Fitting an antibody to a small Bacillota protein

An arginine sat in a loop just past the end of a helix, offering a long, packable stalk and a positively charged tip. It belonged to the target, a putative Se/S carrier protein-like domain-containing protein from Bacillota, and the binder facing it was an antibody Fv. Every structure and outcome here was computed, so statements about binding are a model's predictions and not measurements.

The target sequence: MREFFVAFRSRAEAVRFYEDLSSYAISCKLINTPSSAKVGCGLSVKLFAKDMQQAKIVLQRGRYSSAIGFYYFGTNGSAIRL

The starting antibody: VH: QVQLVQSGAEVKKPGSSVKVSCKASGGSLKNYLLSWVRQAPGQGLEWMGWIVPITGLKNYAQKFQGRVIITADESSNTAYMELNSLKSEDTAVYYCAKEIGFDPDPGLEISDGAFDIWGQGTMVTVSS VL: DIVLTQTPLSLPVSLGDQASISCRSSQSLLDSNGDNNLHWYLQKPGQSPKLLIYKASNRFSGVPDRFSGSGSGTDFTLKISRVEAEDLGVYFCSQDSSSHTITFGAGTKLELK

The predicted pose of the binder on its target:
Amino acid sequence: MREFFVAFRSRAEAVRFYEDLSSYAISCKLINTPSSAKVGCGLSVKLFAKDMQQAKIVLQRGRYSSAIGFYYFGTNGSAIRL
Amino acid sequence: QVQLVQSGAEVKKPGSSVKVSCKASGGSLKNYLLSWVRQAPGQGLEWMGWIVPITGLKNYAQKFQGRVIITADESSNTAYMELNSLKSEDTAVYYCAKEIGFDPDPGLEISDGAFDIWGQGTMVTVSS
Amino acid sequence: DIVLTQTPLSLPVSLGDQASISCRSSQSLLDSNGDNNLHWYLQKPGQSPKLLIYKASNRFSGVPDRFSGSGSGTDFTLKISRVEAEDLGVYFCSQDSSSHTITFGAGTKLELK
């Protein structure tokens, strides 16, 4: 099943997003932001692509000012920005 | 122009259930975030929960968790609020309302969070 | 839950008066984007609420410019520069900060002396 992640500048916001998604029973994991995303050290939240629309709605409602963008993993495992 | 039209007034006995409908016209329900808000006679407003019909994502106020069921039917362009185990304290006008600036497929933009369109209200009276 | 306290609960006025209604929040409503997530509604007798002001100070489309909102953080004010008969009714503040929940103030009844 295809996965994506949302990168954050704020570790606190990444944790809050993980907690908010979990409260809606949306399967997700906290991960270290892949270095290939080239957005520095930080946390990201990884989700299944089938839940992307729900994740975007949760982002819109939760006012995550440090959210950087949405990323997929390429065939070599490198982060690709959407 | 968007309108929300609700079902008619109801009289219910304690312990029963009520299901209020909210039909959208002039727009597609799937594009909204819809809230249900009630107002007891002479009292203030009390938020009950919201639904995003296109995904089924929903959130209930803790006070109503376990008694309220909010649903939406895209084919009829209608949302529903069902309140179970009715008590006399549930006598109120029930409103549906949609959120301004909600985007059903957003990027990183942030919603404005206010209700710009309200239904006309549905009076539910719970008496023995 | 975030509690919104409105004062006064009743505000008697004469037409043409300036009116001022306060809403105080138990927690800051200022988000990390610099927006205050506080909104104002008017409910006229027998009608649904109508949006006046969103995000503390933005007038909704069609709302006369005699209505203005101000404040930040925990203290917010709605002002009406010259009250007209159509302005009578109950004013509510509401919040939808980052908690995914929504609460309302108890209301302020604007009424003729």

Numbering runs sequentially along each chain rather than following an antibody scheme. Binder residues carry a VH or VL label, and unlabelled residues are the target's.

That arginine was Arg63, and it made salt bridges with VL Asp31 and VL Asp96. Beside it, CDR-H2 and the long CDR-H3 covered a helix bearing Gln53, Lys56, Ile57, Gln60 and Arg61. Each candidate was built on the current lead, initially the starting antibody.

The first candidate was VH D105Y/S111G, both in CDR-H3. VH Asp105 had formed a salt bridge with Lys56, while VH Ser111 lay against Gln60 and hydrogen-bonded to it backbone to backbone. Predicted binding strength seemed far lower than for the current lead. No reliable pose emerged. Tyrosine removes a charge and glycine loosens a backbone, and either might have been responsible.

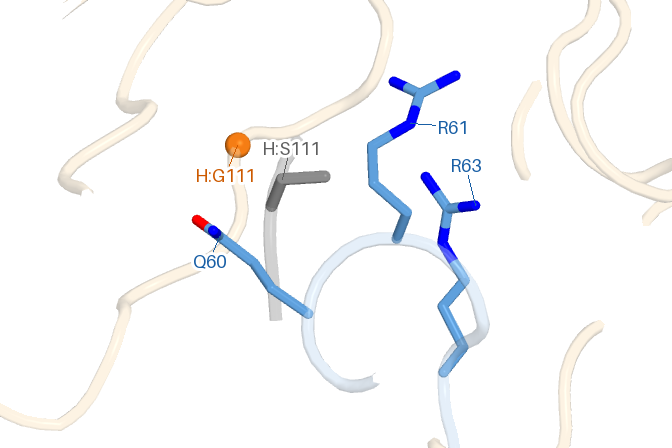
VH S111G overlaid on the earlier pose near Gln60, Arg61 and Arg63, with the old side chain gray, the new one orange and target residues blue. Throughout, dashed lines are the polar contacts of just the one model drawn; the description keeps to bonds found in a majority of the models.

VH F102Y/P106I changed residues that both rested on Ile57 and Gln60, with the proline also reaching Lys56. This variant was predicted to bind much less strongly than the current lead. The model could not place it with confidence. An added hydroxyl may have suited nonpolar Ile57 poorly, or the branched isoleucine may have crowded the helix.

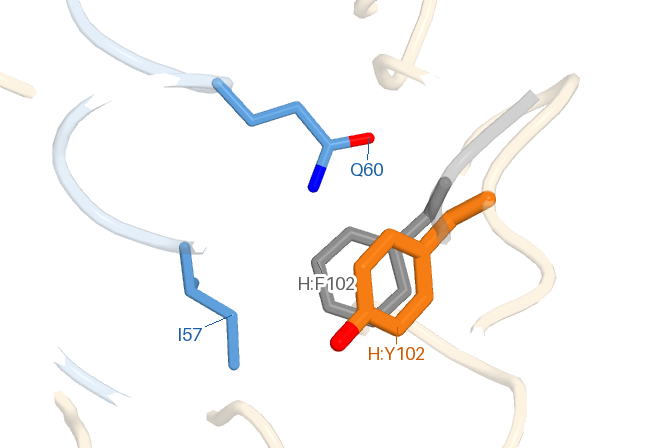
VH F102Y overlaid on the earlier pose beside Ile57 and Gln60.

VH F102N/S111T revisited the ring on Ile57 and the serine bonded to Gln60. Modelled recognition of the target was far poorer than in the current lead, and the pose was uncertain. Small, polar asparagine cannot supply a phenyl ring's hydrophobic surface, though threonine's extra methyl could also have interfered.

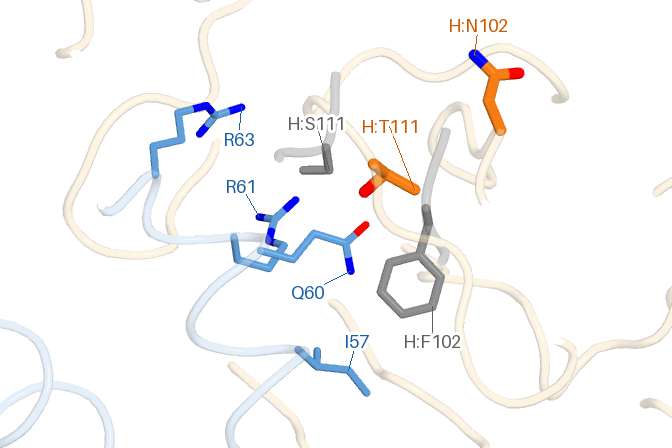
VH F102N/S111T overlaid on the earlier pose with Ile57, Gln60, Arg61 and Arg63.

Next came VH L57M with VL S99G. In CDR-H2, VH Leu57 had packed against Tyr24 and Ile57; in CDR-L3, VL Ser99 had no lasting contact. Predicted affinity increased, and this candidate became the current lead. The methionine kept the leucine's partners and also reached Gln54, while the glycine's backbone hydrogen-bonded to Arg61. A flexible hydrophobic chain plausibly fitted between the helices better, and glycine may have let its loop turn toward the arginine. Their separate contributions were unknown.

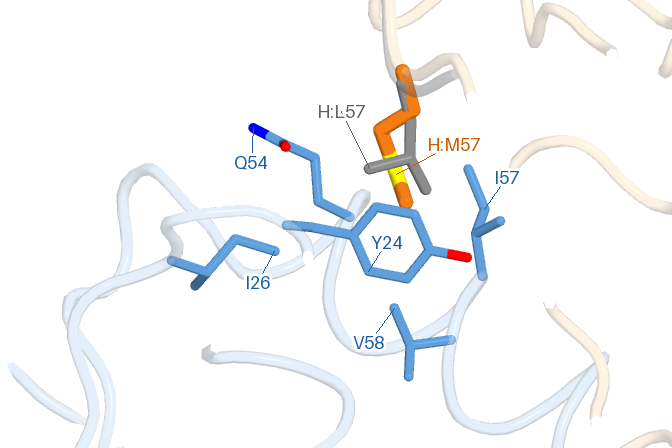
VH L57M among Tyr24, Ile26, Gln54, Ile57 and Val58.

VH L33W/I110Y put aromatic rings where VH Leu33, in CDR-H1, had touched Arg61 and VH Ile110 had touched Arg63. Computed binding strength fell far below that of the current lead. The antibody adopted a different pose, with the tryptophan against Arg2, Ala49 and Lys50 and the tyrosine against Met1. The original site probably lacked room for one or both rings.

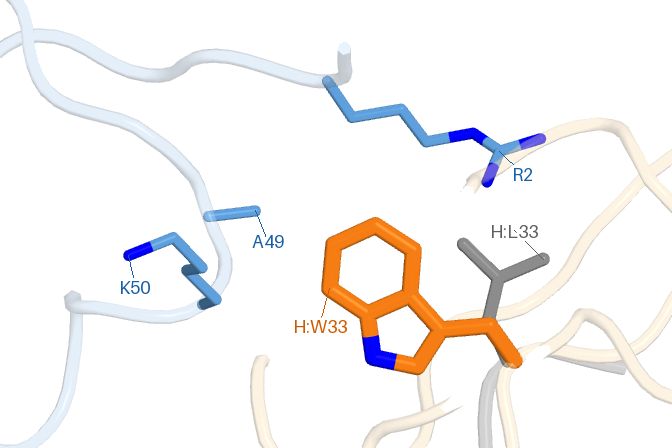
VH L33W near Arg2, Ala49 and Lys50, with the old binder overlaid on the new pose.

In VH P104V/S111A/D112S, the proline had made a backbone hydrogen bond to Gln53, the serine had made backbone bonds to Gln60 and Arg63, and the aspartate had only grazed Arg63. The variant was expected to bind much less strongly than the current lead. The valine settled on Gln53 and Ile57, but the alanine held no stable contact. VH Asp105 also lost its salt bridge and VH Pro106 left Ile57 and Gln60, suggesting that CDR-H3 had shifted broadly.

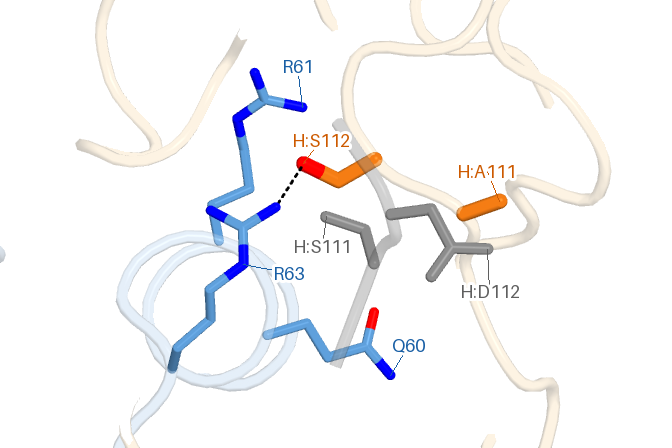
VH S111A/D112S near Gln60, Arg61 and Arg63.

VH P104V/S111A replaced the same backbone-bonded proline and serine while keeping VH Asp112. Predicted recognition was again far poorer than in the current lead, this time without a dependable pose. Losing the aspartate was therefore not needed for the drop: the remaining pair was enough in this version of the loop.

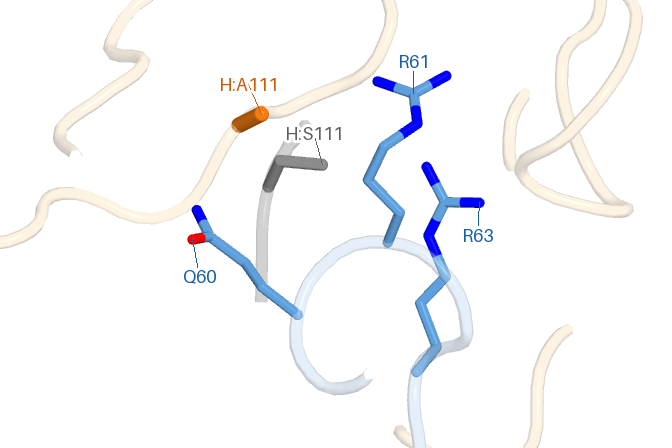
VH S111A with Gln60, Arg61 and Arg63.

VH L33M/D112S altered the leucine on Arg61 and the aspartate at the fringe of Arg63. Predicted affinity was roughly maintained, and the current lead stayed. Methionine still packed on Arg61, although VH Trp50 no longer did, and the serine had no regular partner. A similarly sized hydrophobic chain apparently served as well against the arginine's stalk, and the peripheral charge seemed dispensable.

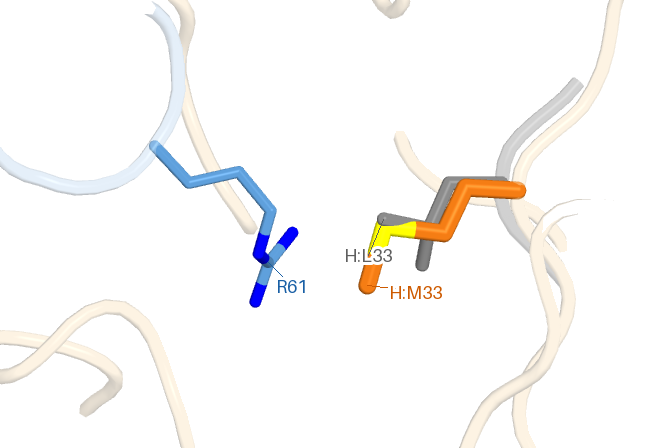
VH L33M beside Arg61.

VH W50V/E99D shortened the tryptophan that spanned Tyr24 and Arg61, along with the glutamate that formed a salt bridge to Arg61. Modelled binding strength was far lower than for the current lead, and no convincing pose was found. Valine covers much less surface than tryptophan, and aspartate keeps the charge with less reach, so both could have left Arg61 poorly supported.

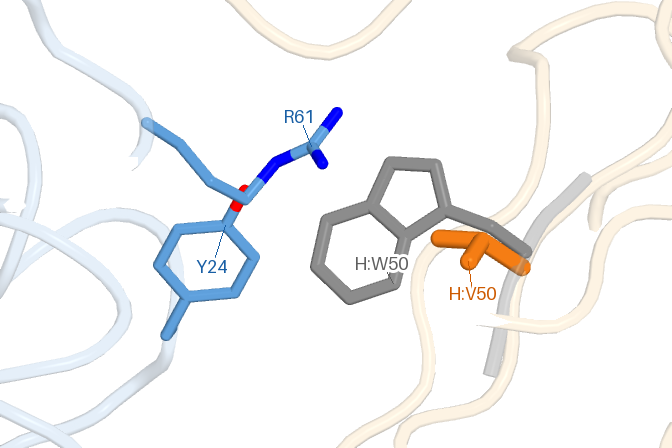
VH W50V overlaid on the earlier pose with Tyr24 and Arg61.

Another candidate combined VH L33A/M57L with VL G99S. The leucine had packed on Arg61, the methionine on Tyr24, Gln54 and Ile57, and the glycine had bonded to Arg61. It was predicted to bind much less strongly than the current lead and could not be placed reliably. This sequence was simply the starting antibody plus VH L33A. Since the start had a defined pose, alanine was probably too small at that position.

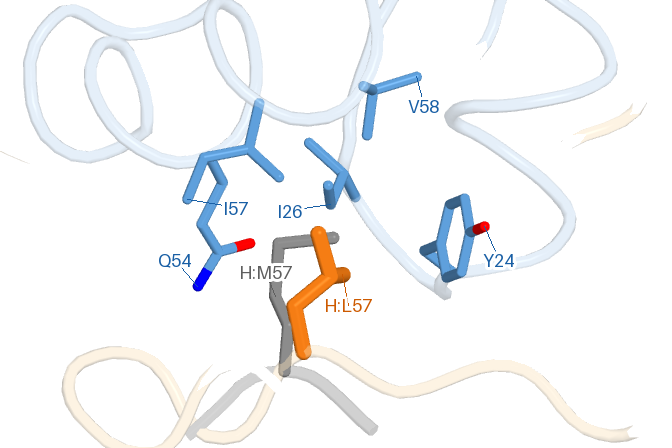
VH M57L among Tyr24, Ile26, Gln54, Ile57 and Val58.

VH P104E/I110V replaced the proline bonded to Gln53 and trimmed the isoleucine on Arg63. Computed recognition was far poorer than in the current lead. With the pose unresolved, contacts offered no explanation, though a new negative charge between VH Asp103 and VH Asp105 might have disturbed the loop.

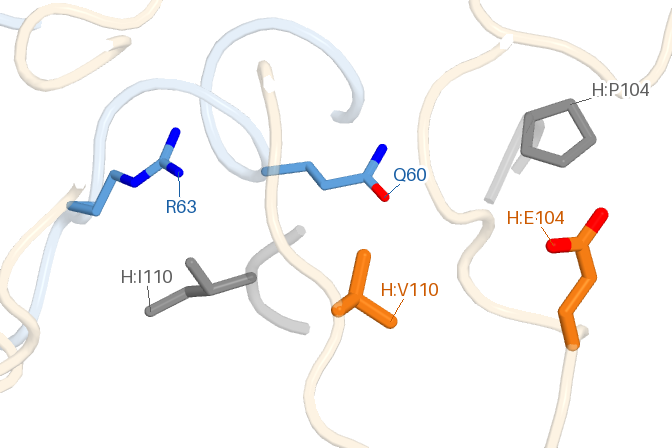
VH P104E/I110V overlaid on the earlier pose near Gln60 and Arg63.

VH E109P with VL S97T changed residues that only brushed Gln60 and Arg63, respectively. Predicted affinity decreased sharply relative to the current lead. The threonine gained a backbone hydrogen bond to Arg63, and the proline sat loosely by Leu59, Gln60 and Tyr64. However, VH Ile110 left Arg63, VH Ser111 lost its backbone bond to Gln60, and VL Ser32 lost its bond to Ser65. Proline's constraint may have pulled its neighbours out of register.

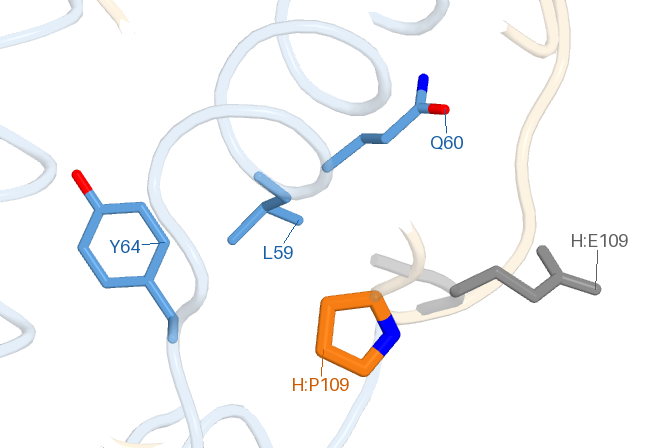
VH E109P near Leu59, Gln60 and Tyr64.

VH W50L/F102Y changed the tryptophan on Tyr24 and Arg61 and the phenylalanine on Ile57 and Gln60. Expected binding strength was far below that of the current lead, with no trustworthy pose. Every substitution at either aromatic position had now accompanied a large drop, hinting that the original rings mattered, though neither had been changed alone.

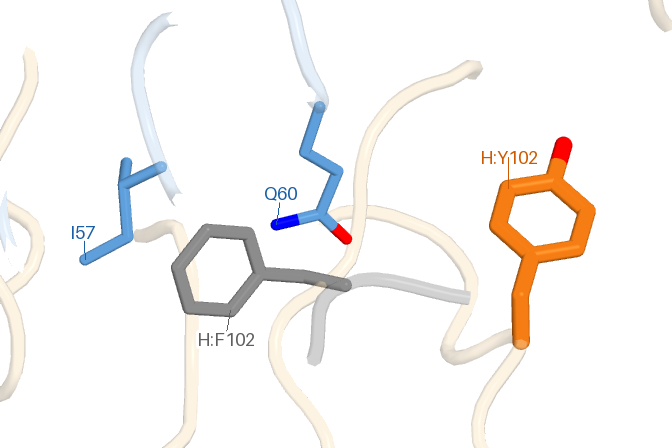
VH F102Y overlaid on the earlier pose with Ile57 and Gln60.

VH P106S/I110P removed the proline lying on Lys56, Ile57 and Gln60 and installed another in place of the isoleucine on Arg63. The variant was predicted to bind more strongly and became the current lead. Both new residues touched the target only lightly. Elsewhere, VH Thr55 and VH Pro104 gained packing on Ile57, and VH Asp105 traded its Lys56 salt bridge for a hydrogen bond to Gln53. VH Pro104 gave up its backbone bond to Gln53, and VH Ser111 its packing on Gln60. Relocating the rigid residue may have reseated the loop more favorably around Ile57.

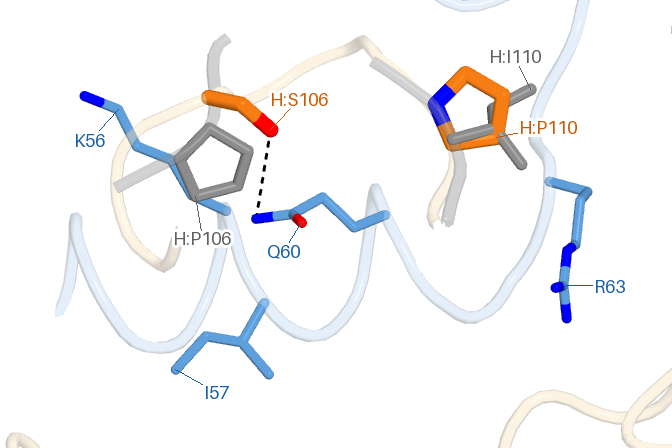
VH P106S/I110P with Lys56, Ile57, Gln60 and Arg63.

In VL S98Q/G99H, the serine had just skimmed Arg61, and the glycine had bonded to it through the backbone. Modelled recognition was poorer than in the current lead. Neither replacement kept a lasting contact. New interactions elsewhere, including VH Leu108 on Ala67 and VH Ser111 with Arg61, evidently did not compensate. The lost backbone bond was a plausible cause, consistent with glycine suiting this turn.

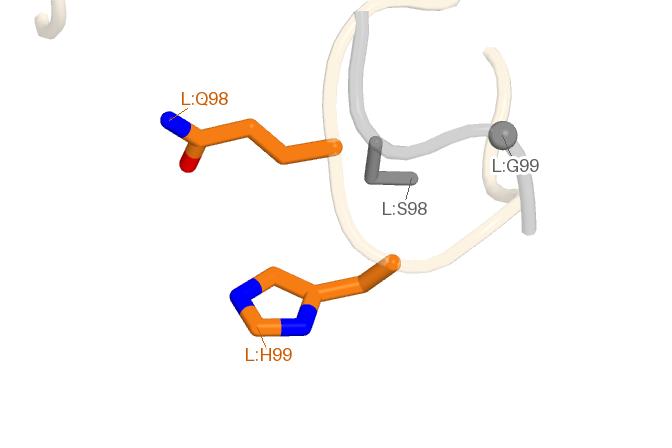
VL S98Q/G99H, with the old binder overlaid on the new pose and no target residue near enough to draw.

VH P104V with VL I102V replaced a proline now packed on Gln53 and Ile57 and an isoleucine with no stable target contact. Predicted affinity stayed about level, leaving the current lead in place. VH Val104 kept Ile57 and made a backbone bond to Gln60, while VL Val102 remained uninvolved. VH Leu108 gained Ala67, and VH Asp105 lost Gln53. These changes may have balanced, and the earlier drops involving VH P104V apparently depended on its context.

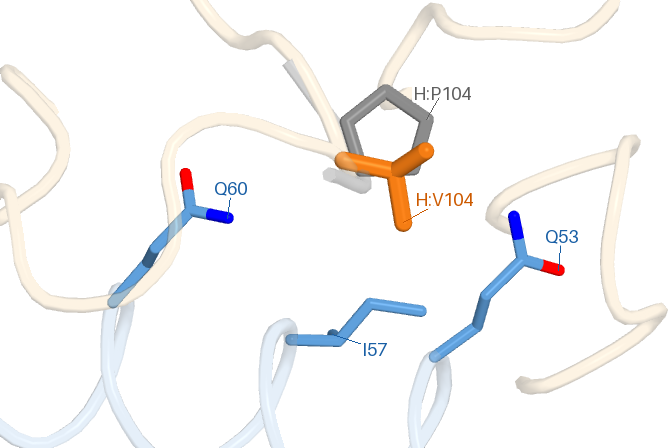
VH P104V among Gln53, Ile57 and Gln60.

VH S106K/S111A came with VL S97A. VH Ser106 had lightly touched Gln60, VH Ser111 had made backbone bonds to Gln60 and Arg63, and VL Ser97 had grazed Arg63. Predicted binding strength was higher, making this the current lead. The lysine packed on Gln60, presumably using its long aliphatic chain, and VL Ala97 stayed peripheral. VH Ala111 kept the backbone bonds, which need no hydroxyl, perhaps because the reshaped loop now held it in place. VH Leu108 gained Ala67, VH Pro110 packed on Arg63, and VL Ser32 added a backbone bond to Ser65. No single substitution could be credited.

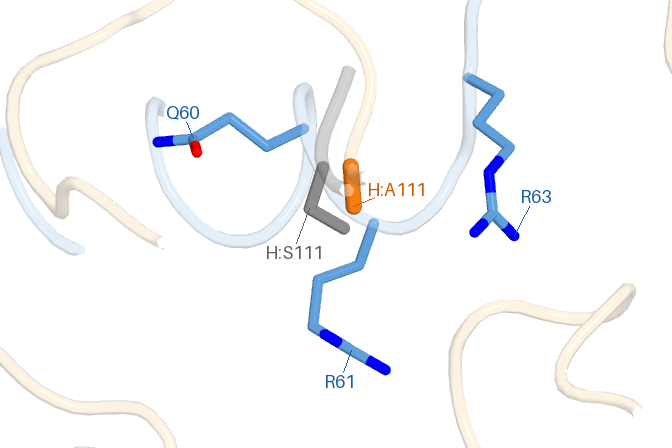
VH S111A with Gln60, Arg61 and Arg63.

That candidate was the best overall, carrying VH L57M/P106K/I110P/S111A and VL S97A/S99G. Its interface was confidently modelled, and it was predicted to bind far better than the start.

The final antibody: VH: QVQLVQSGAEVKKPGSSVKVSCKASGGSLKNYLLSWVRQAPGQGLEWMGWIVPITGMKNYAQKFQGRVIITADESSNTAYMELNSLKSEDTAVYYCAKEIGFDPDKGLEPADGAFDIWGQGTMVTVSS VL: DIVLTQTPLSLPVSLGDQASISCRSSQSLLDSNGDNNLHWYLQKPGQSPKLLIYKASNRFSGVPDRFSGSGSGTDFTLKISRVEAEDLGVYFCSQDASGHTITFGAGTKLELK

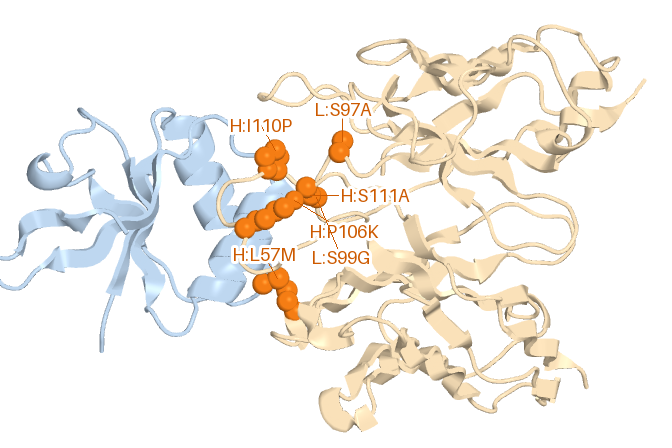
The final complex, with the target pale blue, the binder pale orange and side chains differing from the start shown as orange spheres.

For this target, the predictions favor meeting Arg61 and Arg63 with both charge and packing. The acids VH Glu99, VL Asp31 and VL Asp96 supplied the charge, while a medium hydrophobic residue at VH 33, VH Trp50 and VH Pro110 supplied packing. Around Tyr24 and Ile57, they favor nonpolar cover from VH Met57, VH Phe102 and proline or valine at VH 104. VL His100 on Asp20 and Tyr24, VL Ser32 on Ser65, and VH Leu108 on Leu59, Ala67 and Phe70 completed the edges.

They also favor backbone hydrogen bonds, with glycine at VL 99 facing Arg61 and a small residue at VH 111 facing Gln60 and Arg63. The Lys56 salt bridge appeared expendable. With the caveat that substitutions came in groups, the predictions argue against very small or bulky residues at VH 33, shortening VH Trp50 or VH Glu99, adding polarity at VH 102, and placing proline at VH 109. Above all, they favor judging each CDR-H3 substitution within its loop, since the same one could accompany a large loss in one setting and a gain in another.